# Side-chain changes in a minibinder for an ASCH domain-containing protein

The target is an ASCH domain-containing protein.

Target sequence: MRVLAVKPKYAHNIIDGKKTIEVRSRETRIRERIAIYATSPEQKIIGTVEIVASSRCNDDIEYEIYKNEHLAPSEYYKEGKTCFWHLRRHLKFETPISYKPPKGAVVWSNFELPEGE

Starting binder sequence: MKKFSEKDIPPEDLREAQRLAEELSKKYGVKAKIYWDKKKNQLVMKVNGKNRNVASIPIFLRPHYSLENTMEKLKLLALRLIEKVLKKQ

Here is the predicted structure of the unmutated complex.
Amino acid sequence: MRVLAVKPKYAHNIIDGKKTIEVRSRETRIRERIAIYATSPEQKIIGTVEIVASSRCNDDIEYEIYKNEHLAPSEYYKEGKTCFWHLRRHLKFETPISYKPPKGAVVWSNFELPEGE
Amino acid sequence: MKKFSEKDIPPEDLREAQRLAEELSKKYGVKAKIYWDKKKNQLVMKVNGKNRNVASIPIFLRPHYSLENTMEKLKLLALRLIEKVLKKQ
Repeated sequence: MRVLAVKPKYAHNIIDGKKTIEVRSRETRIRERIAIYATSPEQKIIGTVEIVASSRCNDDIEYEIYKNEHLAPSEYYKEGKTCFWHLRRHLKFETPISYKPPKGAVVWSNFELPEGE
Repeated sequence: MKKFSEKDIPPEDLREAQRLAEELSKKYGVKAKIYWDKKKNQLVMKVNGKNRNVASIPIFLRPHYSLENTMEKLKLLALRLIEKVLKKQ
């Protein structure tokens, strides 16, 4: 399963179902369930979520209209670069899984979930 | 997944977007239009012909998005564009 690295505050917002848009600098073609890794200081996989769509954010007005979905600060908007990854069907783990990303992995890595999780 | 296109938009959503544009045109005394631009592969909102705003509207994917959610976002985007046009006048 692909693992997305996210800062703890935003990672928890995703897995709690509060944040349904992830803000990134490019679109993604990934359309699958991914694991969410809460970075330092937590350093744990806290759950999974499905990427269902990707779109370009056209201007600062569109960015603000989706504020309740992305829950990101206004200063994260970058004209011509900001994209939205639309997230659905969050699943919170009862017990977060300690995880050490491979050396050189920045945004994406891979993790094999235990069967029955 | 194949590239998103006009054919992936439910016809009901396009029809309701047209009705929304007509309703807002009457309410605010403007010429508002909402249509799909095949060249840009995007939904376009236009008010009084002079101001063109191209909105990224990825929210037509059923069942992930409802008609209500789609129309709410379209209305908010349209109202912001109308506000910009009327302030310029």

Every structure and binding verdict here comes from computation, not from experiment.

## Q to Y at position 42, K to R at 73, R to L at 80

This variant is far inferior to the starting binder by the score. It cannot be placed reliably on the target. In the binder, strand residue Q42 only grazes target N58, while R80 in helix 3 rests on target I61. Binder K73, in the same helix, hydrogen bonds to the backbone of target I65, packs against Y66 and forms a salt bridge with E69. Arginine keeps the charge with a broader tip, but no change is isolated here.

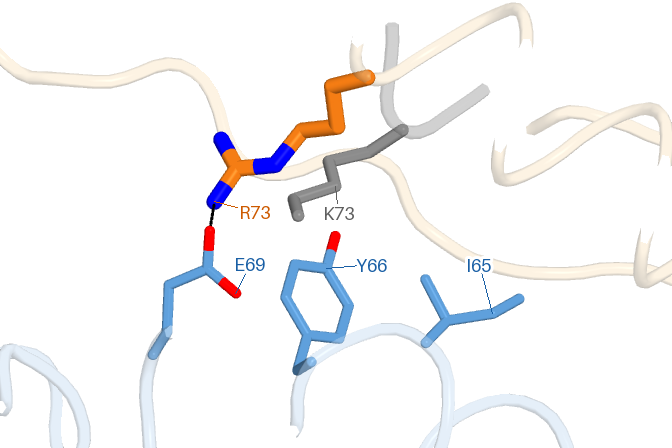
K to R at binder position 73, with the old side chain gray, the new one orange, and target I65, Y66 and E69 blue. These views use one predicted model apiece and draw its polar contacts as dashes; the discussion ignores those that don't recur across predictions.

## S to Y at position 56, Y to E at 65

Together these loop changes are predicted to diminish binding sharply. No dependable pose remains. Binder S56 contacts target E62 through a backbone hydrogen bond, and binder Y65 both packs against and hydrogen bonds to target H86 and R88. Either added bulk at 56 or the missing ring at 65 could be responsible.

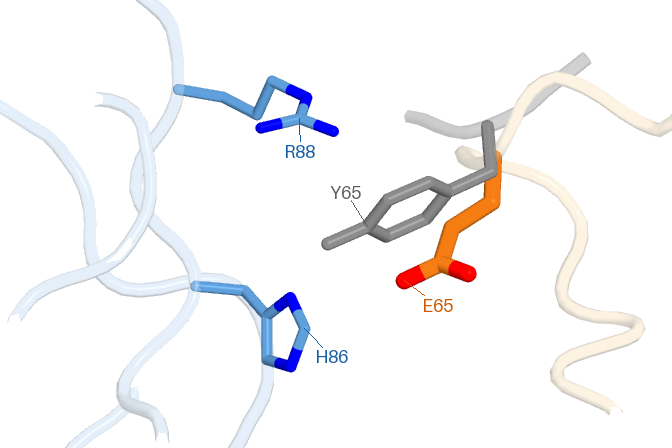
Y to E at binder position 65, laid onto the parent's pose beside target H86 and R88.

## P to R at position 58, K to Q at 73

The variant underperforms badly in silico, with no settled pose. Binder P58, in helix 2, lies against target S55, and arginine replaces its compact ring with a long, charged chain. Glutamine at 73 cannot form the salt bridge with target E69. Both are plausible costs.

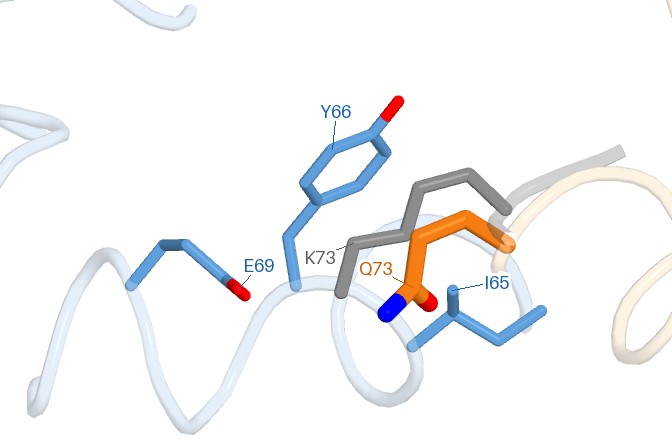
K to Q at binder position 73, laid onto the parent's pose near target I65, Y66 and E69.

## P to K at position 58

This single change is predicted to destabilize the complex severely. The binding mode becomes uncertain. Lysine may fit poorly where proline meets target S55, or the binder may need proline's rigid backbone to shape helix 2.

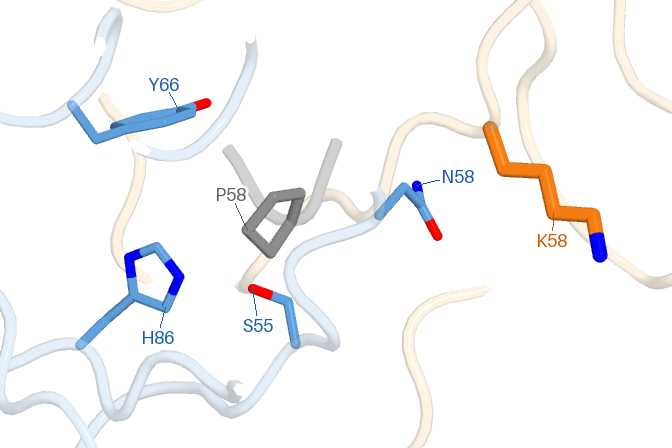
P to K at binder position 58, laid onto the parent's pose among target S55, N58, Y66 and H86.

## L to Y at position 77

By the score, this variant is far superior, and it becomes the parent sequence. Binder L77, in helix 3, packs against target E62 and I65. Tyrosine keeps that packing, extends it to target D59 and I61, and hydrogen bonds to D59. A ring with a polar tip seems well matched to a patch that mixes isoleucines with acids.

The pose also shifts. Binder M1 gains contact with target E27 and binder I57 with target E62, while binder H64 and Y65 stop packing against target R88.

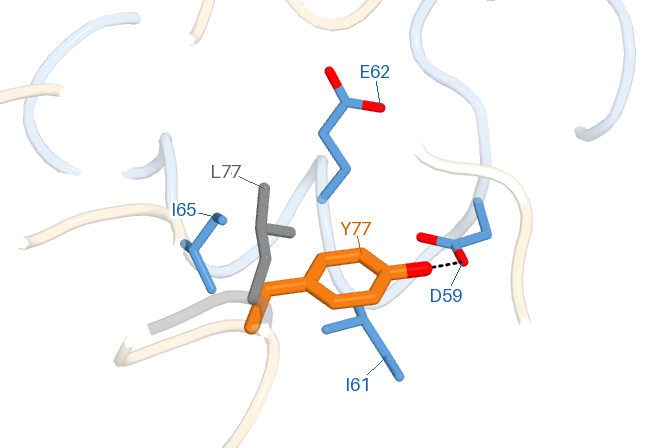
L to Y at binder position 77, with target D59, I61, E62 and I65.

## Y to W at position 77

Tryptophan is predicted to diminish binding greatly. With no trustworthy pose, the explanation is tentative: the larger ring system may not fit among target I61, E62 and I65, and it lacks the hydroxyl that tyrosine offers to target D59.

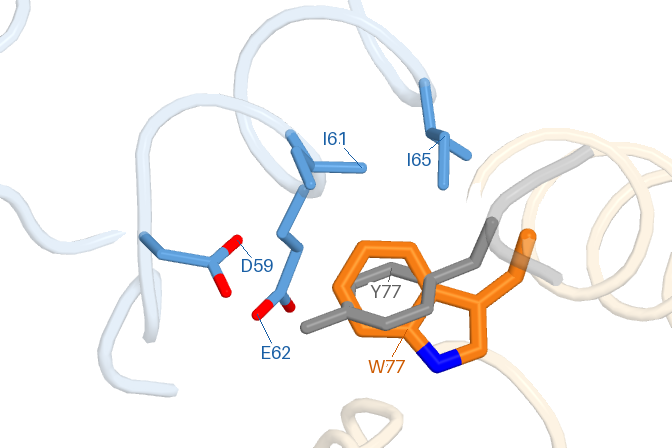
Y to W at binder position 77, beside target D59, I61, E62 and I65.

## K to H at position 73

Histidine underperforms by a wide margin in silico. It packs against target I65 and Y66, but loses lysine's hydrogen bond to the I65 backbone and its salt bridge with target E69. Binder I57 also stops packing on target E62, as does binder Y77 on target D59. Packing alone appears insufficient at 73, and histidine is shorter than lysine and usually uncharged.

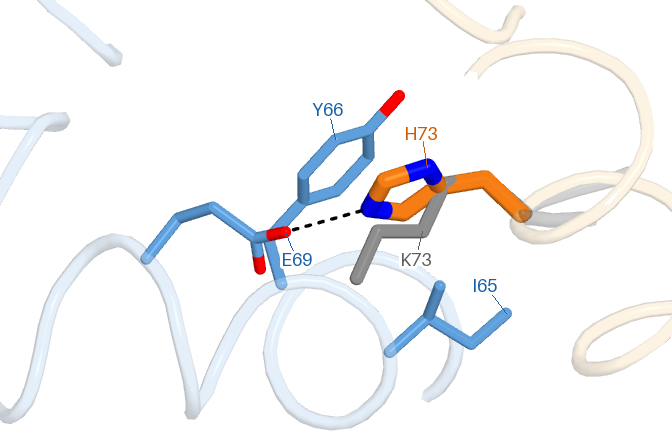
K to H at binder position 73, with target I65, Y66 and E69.

## R to K at position 52, I to V at 59, K to Q at 73

The combination is far inferior by the score. Its placement on the target is unresolved. Binder R52, in strand 3, forms a salt bridge with target D59, which lysine could in principle keep, and binder I59 in helix 2 has no consistent target contact. The lost charge at 73 is the likeliest cause, though it is not isolated.

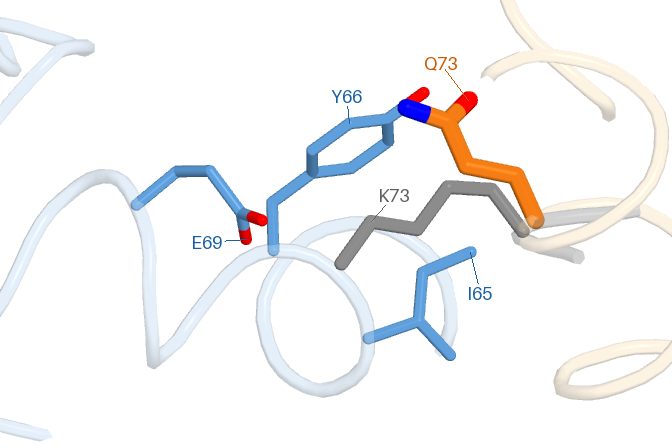
K to Q at binder position 73, overlaid on the parent's pose with target I65, Y66 and E69.

## Y to R at position 77

Arginine is predicted to destabilize the complex heavily. No convincing pose emerges, even though target D59 and E62 offer opposite charges. The site probably needs the hydrophobic surface that tyrosine, and to a lesser extent leucine, presents to the target's isoleucines.

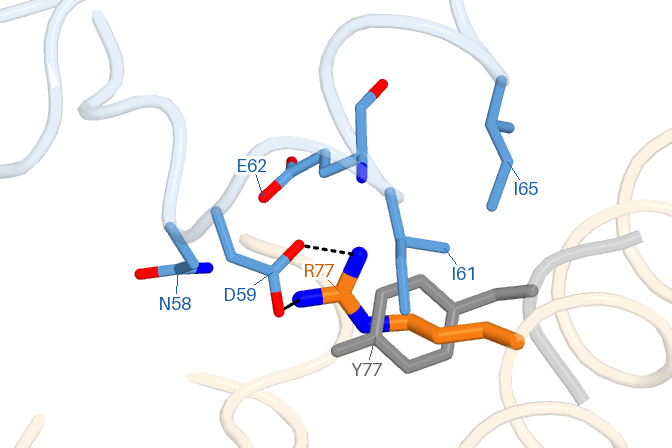
Y to R at binder position 77, near target N58, D59, I61, E62 and I65.

## I to R at position 57, Y to Q at 65, L to F at 76

In silico, this variant underperforms drastically and finds no clear pose. All the changes alter packing residues of the binder: loop residue I57 against target E62, Y65 against target H86, and helix 3 residue L76 against target I65. Their effects cannot be separated.

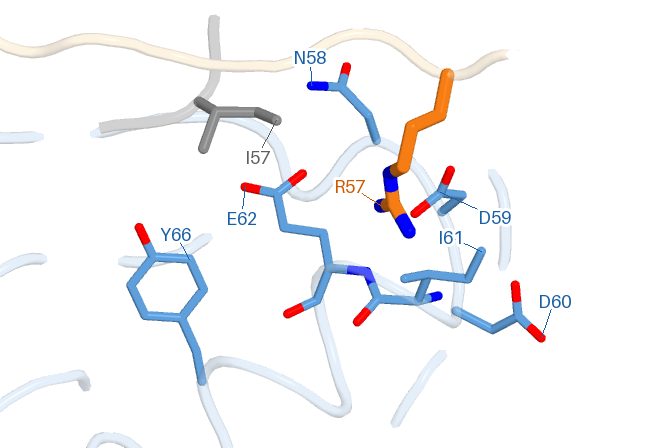
I to R at binder position 57, laid onto the parent's pose among target N58, D59, D60, I61, E62 and Y66.

## K to N at position 73

Predicted binding is greatly diminished, and the pose is indeterminate. Asparagine is neutral and probably too short to span the target's I65 backbone, Y66 and E69. Like histidine, it points to a need for lysine's reach and charge.

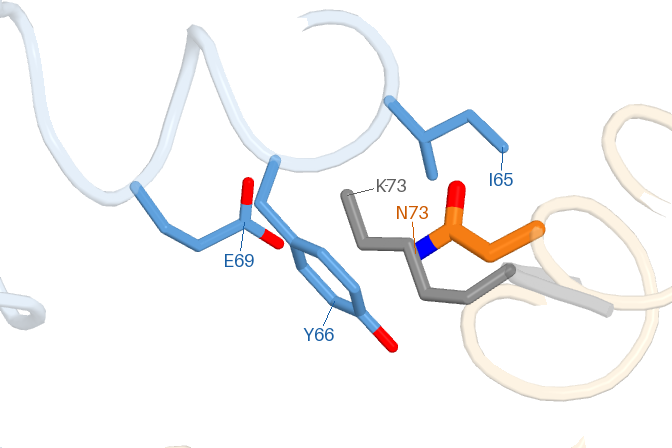
K to N at binder position 73, with target I65, Y66 and E69.

## P to I at position 58, K to L at 73, Y to H at 77

The score places this variant far below the parent sequence. It has no reliable pose. Binder P58, which packs against target Y66 in this parent, is replaced, the charge facing target E69 disappears, and a smaller ring faces target D59. Each position has already proved sensitive to a single change, so any could contribute.

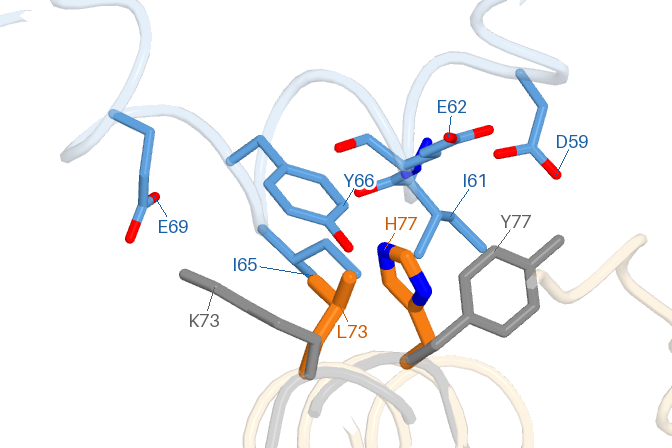
K to L at binder position 73 and Y to H at 77, laid onto the parent's pose with target D59, I61, E62, I65, Y66 and E69.

## L to V at position 76

Valine is plainly inferior by the score. It still touches target I65, but binder K84, farther along helix 3, loses its packing against target I61. A shorter, beta-branched side chain is less suited to a helix and may seat this one less snugly.

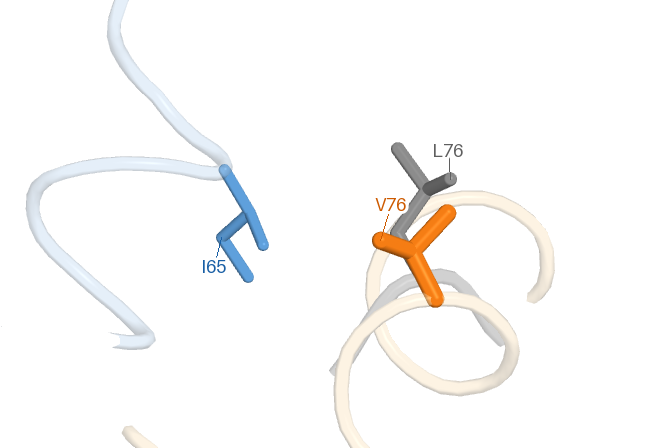
L to V at binder position 76, against target I65.

## A to S at position 55, Y to L at 77

This pair is predicted to destabilize the complex. Binder loop residue A55 has a backbone hydrogen bond to target N58, whereas serine bonds to target N58, E62 and the R56 backbone. Leucine at 77 keeps target E62 and I65 but gives up D59 and I61.

As the pose shifts, binder N53 gains a backbone bond to target N58, and binder M1, I57 and Y65 lose packing. The new hydrogen bonds apparently do not make up for the missing tyrosine.

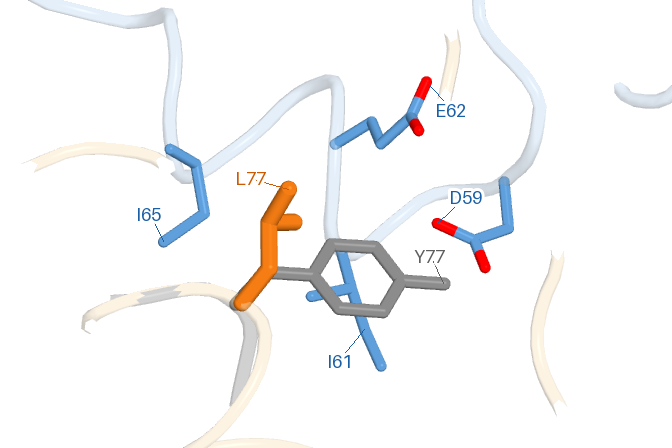
Y to L at binder position 77, with target D59, I61, E62 and I65.

## Y to E at position 65

Glutamate alone underperforms severely in silico. No credible pose is found. Binder Y65 packs against and hydrogen bonds to target H86, and a negative charge near target R88 seems no substitute for that ring. This loss could also account for the earlier result with tyrosine at 56.

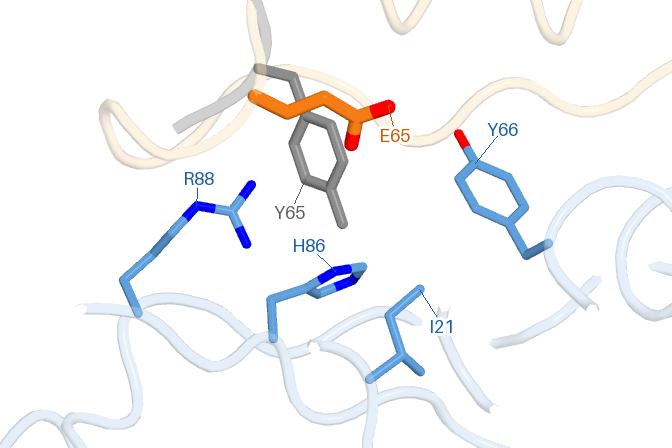
Y to E at binder position 65, laid onto the parent's pose near target I21, Y66, H86 and R88.

## F to L at position 60, N to F at 69, K to R at 84

These changes are predicted to boost binding, and all pass into the parent sequence. Binder position 60, in helix 2, makes no lasting target contact before or after. In helix 3, binder N69 makes none either, but phenylalanine packs against target Y66 and E69. Arginine at 84 keeps the packing on target I61 and adds a salt bridge with target D60.

Binder I57 also gains packing on target S55, and binder Y65 regains target R88. Broader contact at both ends of the target helix may explain the gain, though no single change can be credited.

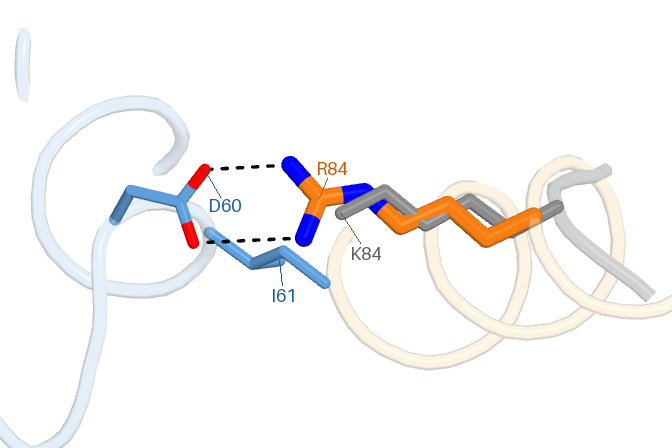
K to R at binder position 84, with target D60 and I61.

## Y to F at position 65, R to K at 84

The variant is inferior by the score. Phenylalanine packs against target R88 but loses both the hydrogen bond and the packing with target H86. Lysine at 84 retains the contacts with target D60 and I61, and binder R52 regains its salt bridge with target D59. The missing hydroxyl at 65 is therefore the likelier cause.

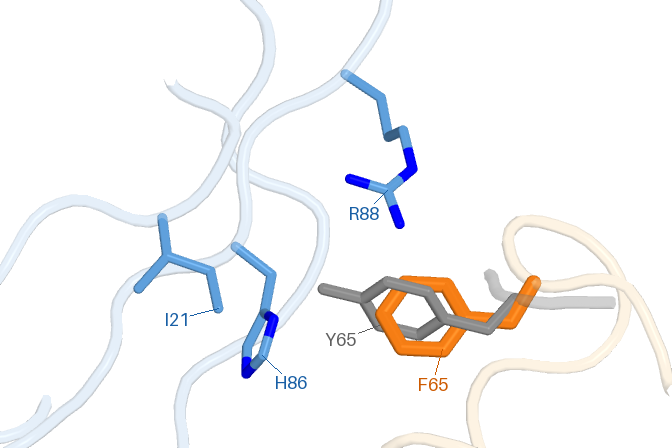
Y to F at binder position 65, beside target I21, H86 and R88.

## S to N at position 56, R to L at 80

This variant outperforms the parent sequence in silico, and both changes are kept. Binder S56 only brushes target N58 in this parent, whereas asparagine hydrogen bonds to it and to the backbone of target R56. Leucine at 80 trades arginine's salt bridge with target E64 for packing against that residue, and still covers target I61.

Binder L81 now also packs on target I61, binder R52 pairs with target D59, and the backbone of binder N53 bonds to target N58, while binder I57 leaves target S55. Better burial of target I61 and a better anchored loop may both help. Leucine at 80 also appeared in the poorly scoring first variant, so it is tolerated at least in this background.

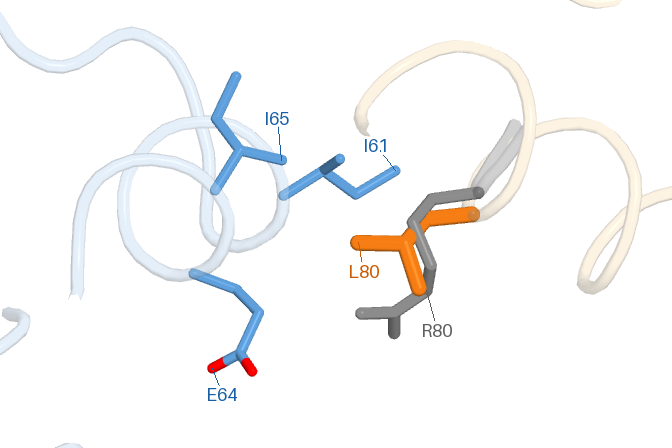
R to L at binder position 80, with target I61, E64 and I65.

## The resulting design

That last variant is the best overall, far superior to the start by the score and with a confidently modelled interface. It carries binder N56, L60, F69, Y77, L80 and R84.

Final binder sequence: MKKFSEKDIPPEDLREAQRLAEELSKKYGVKAKIYWDKKKNQLVMKVNGKNRNVANIPILLRPHYSLEFTMEKLKLYALLLIERVLKKQ

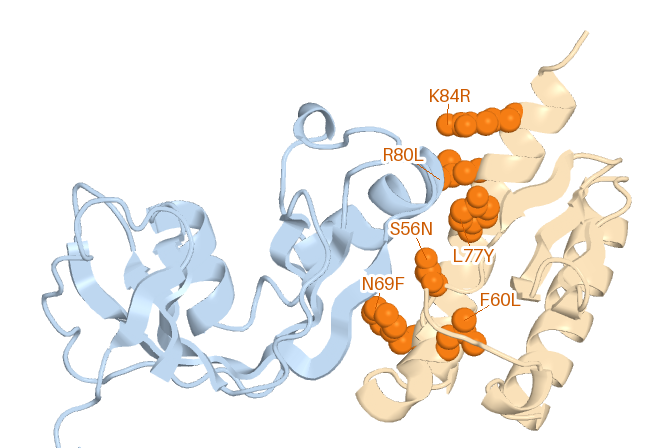
The final complex, with the target pale blue, the binder pale orange and side chains that differ from the start as orange spheres.

## What the predictions favor

The predictions favor a binder helix that covers target I61, I65 and Y66 with hydrophobic side chains and pairs with the surrounding acids. The best-supported choices are lysine at binder position 73, reaching target E69 and the I65 backbone, and tyrosine at 77, covering the isoleucines while bonding to target D59. Leucine is preferred to valine at 76. Binder F69, L80 and R84 extend this face, but their support comes only from combined changes.

Outside that helix, the models favor proline at binder position 58 and tyrosine at 65, with its hydroxyl available to target H86. In the final model, binder R52, N53 and N56 make polar contacts along target R56, N58 and D59, while binder L61 and H64 lie against target H86 and V52, respectively.

The predictions argue against shorter, neutral residues at binder position 73, tryptophan or arginine at 77, and lysine at 58. They also disfavor trading a well-fitted tyrosine for a charge, even when an opposite charge lies nearby on the target.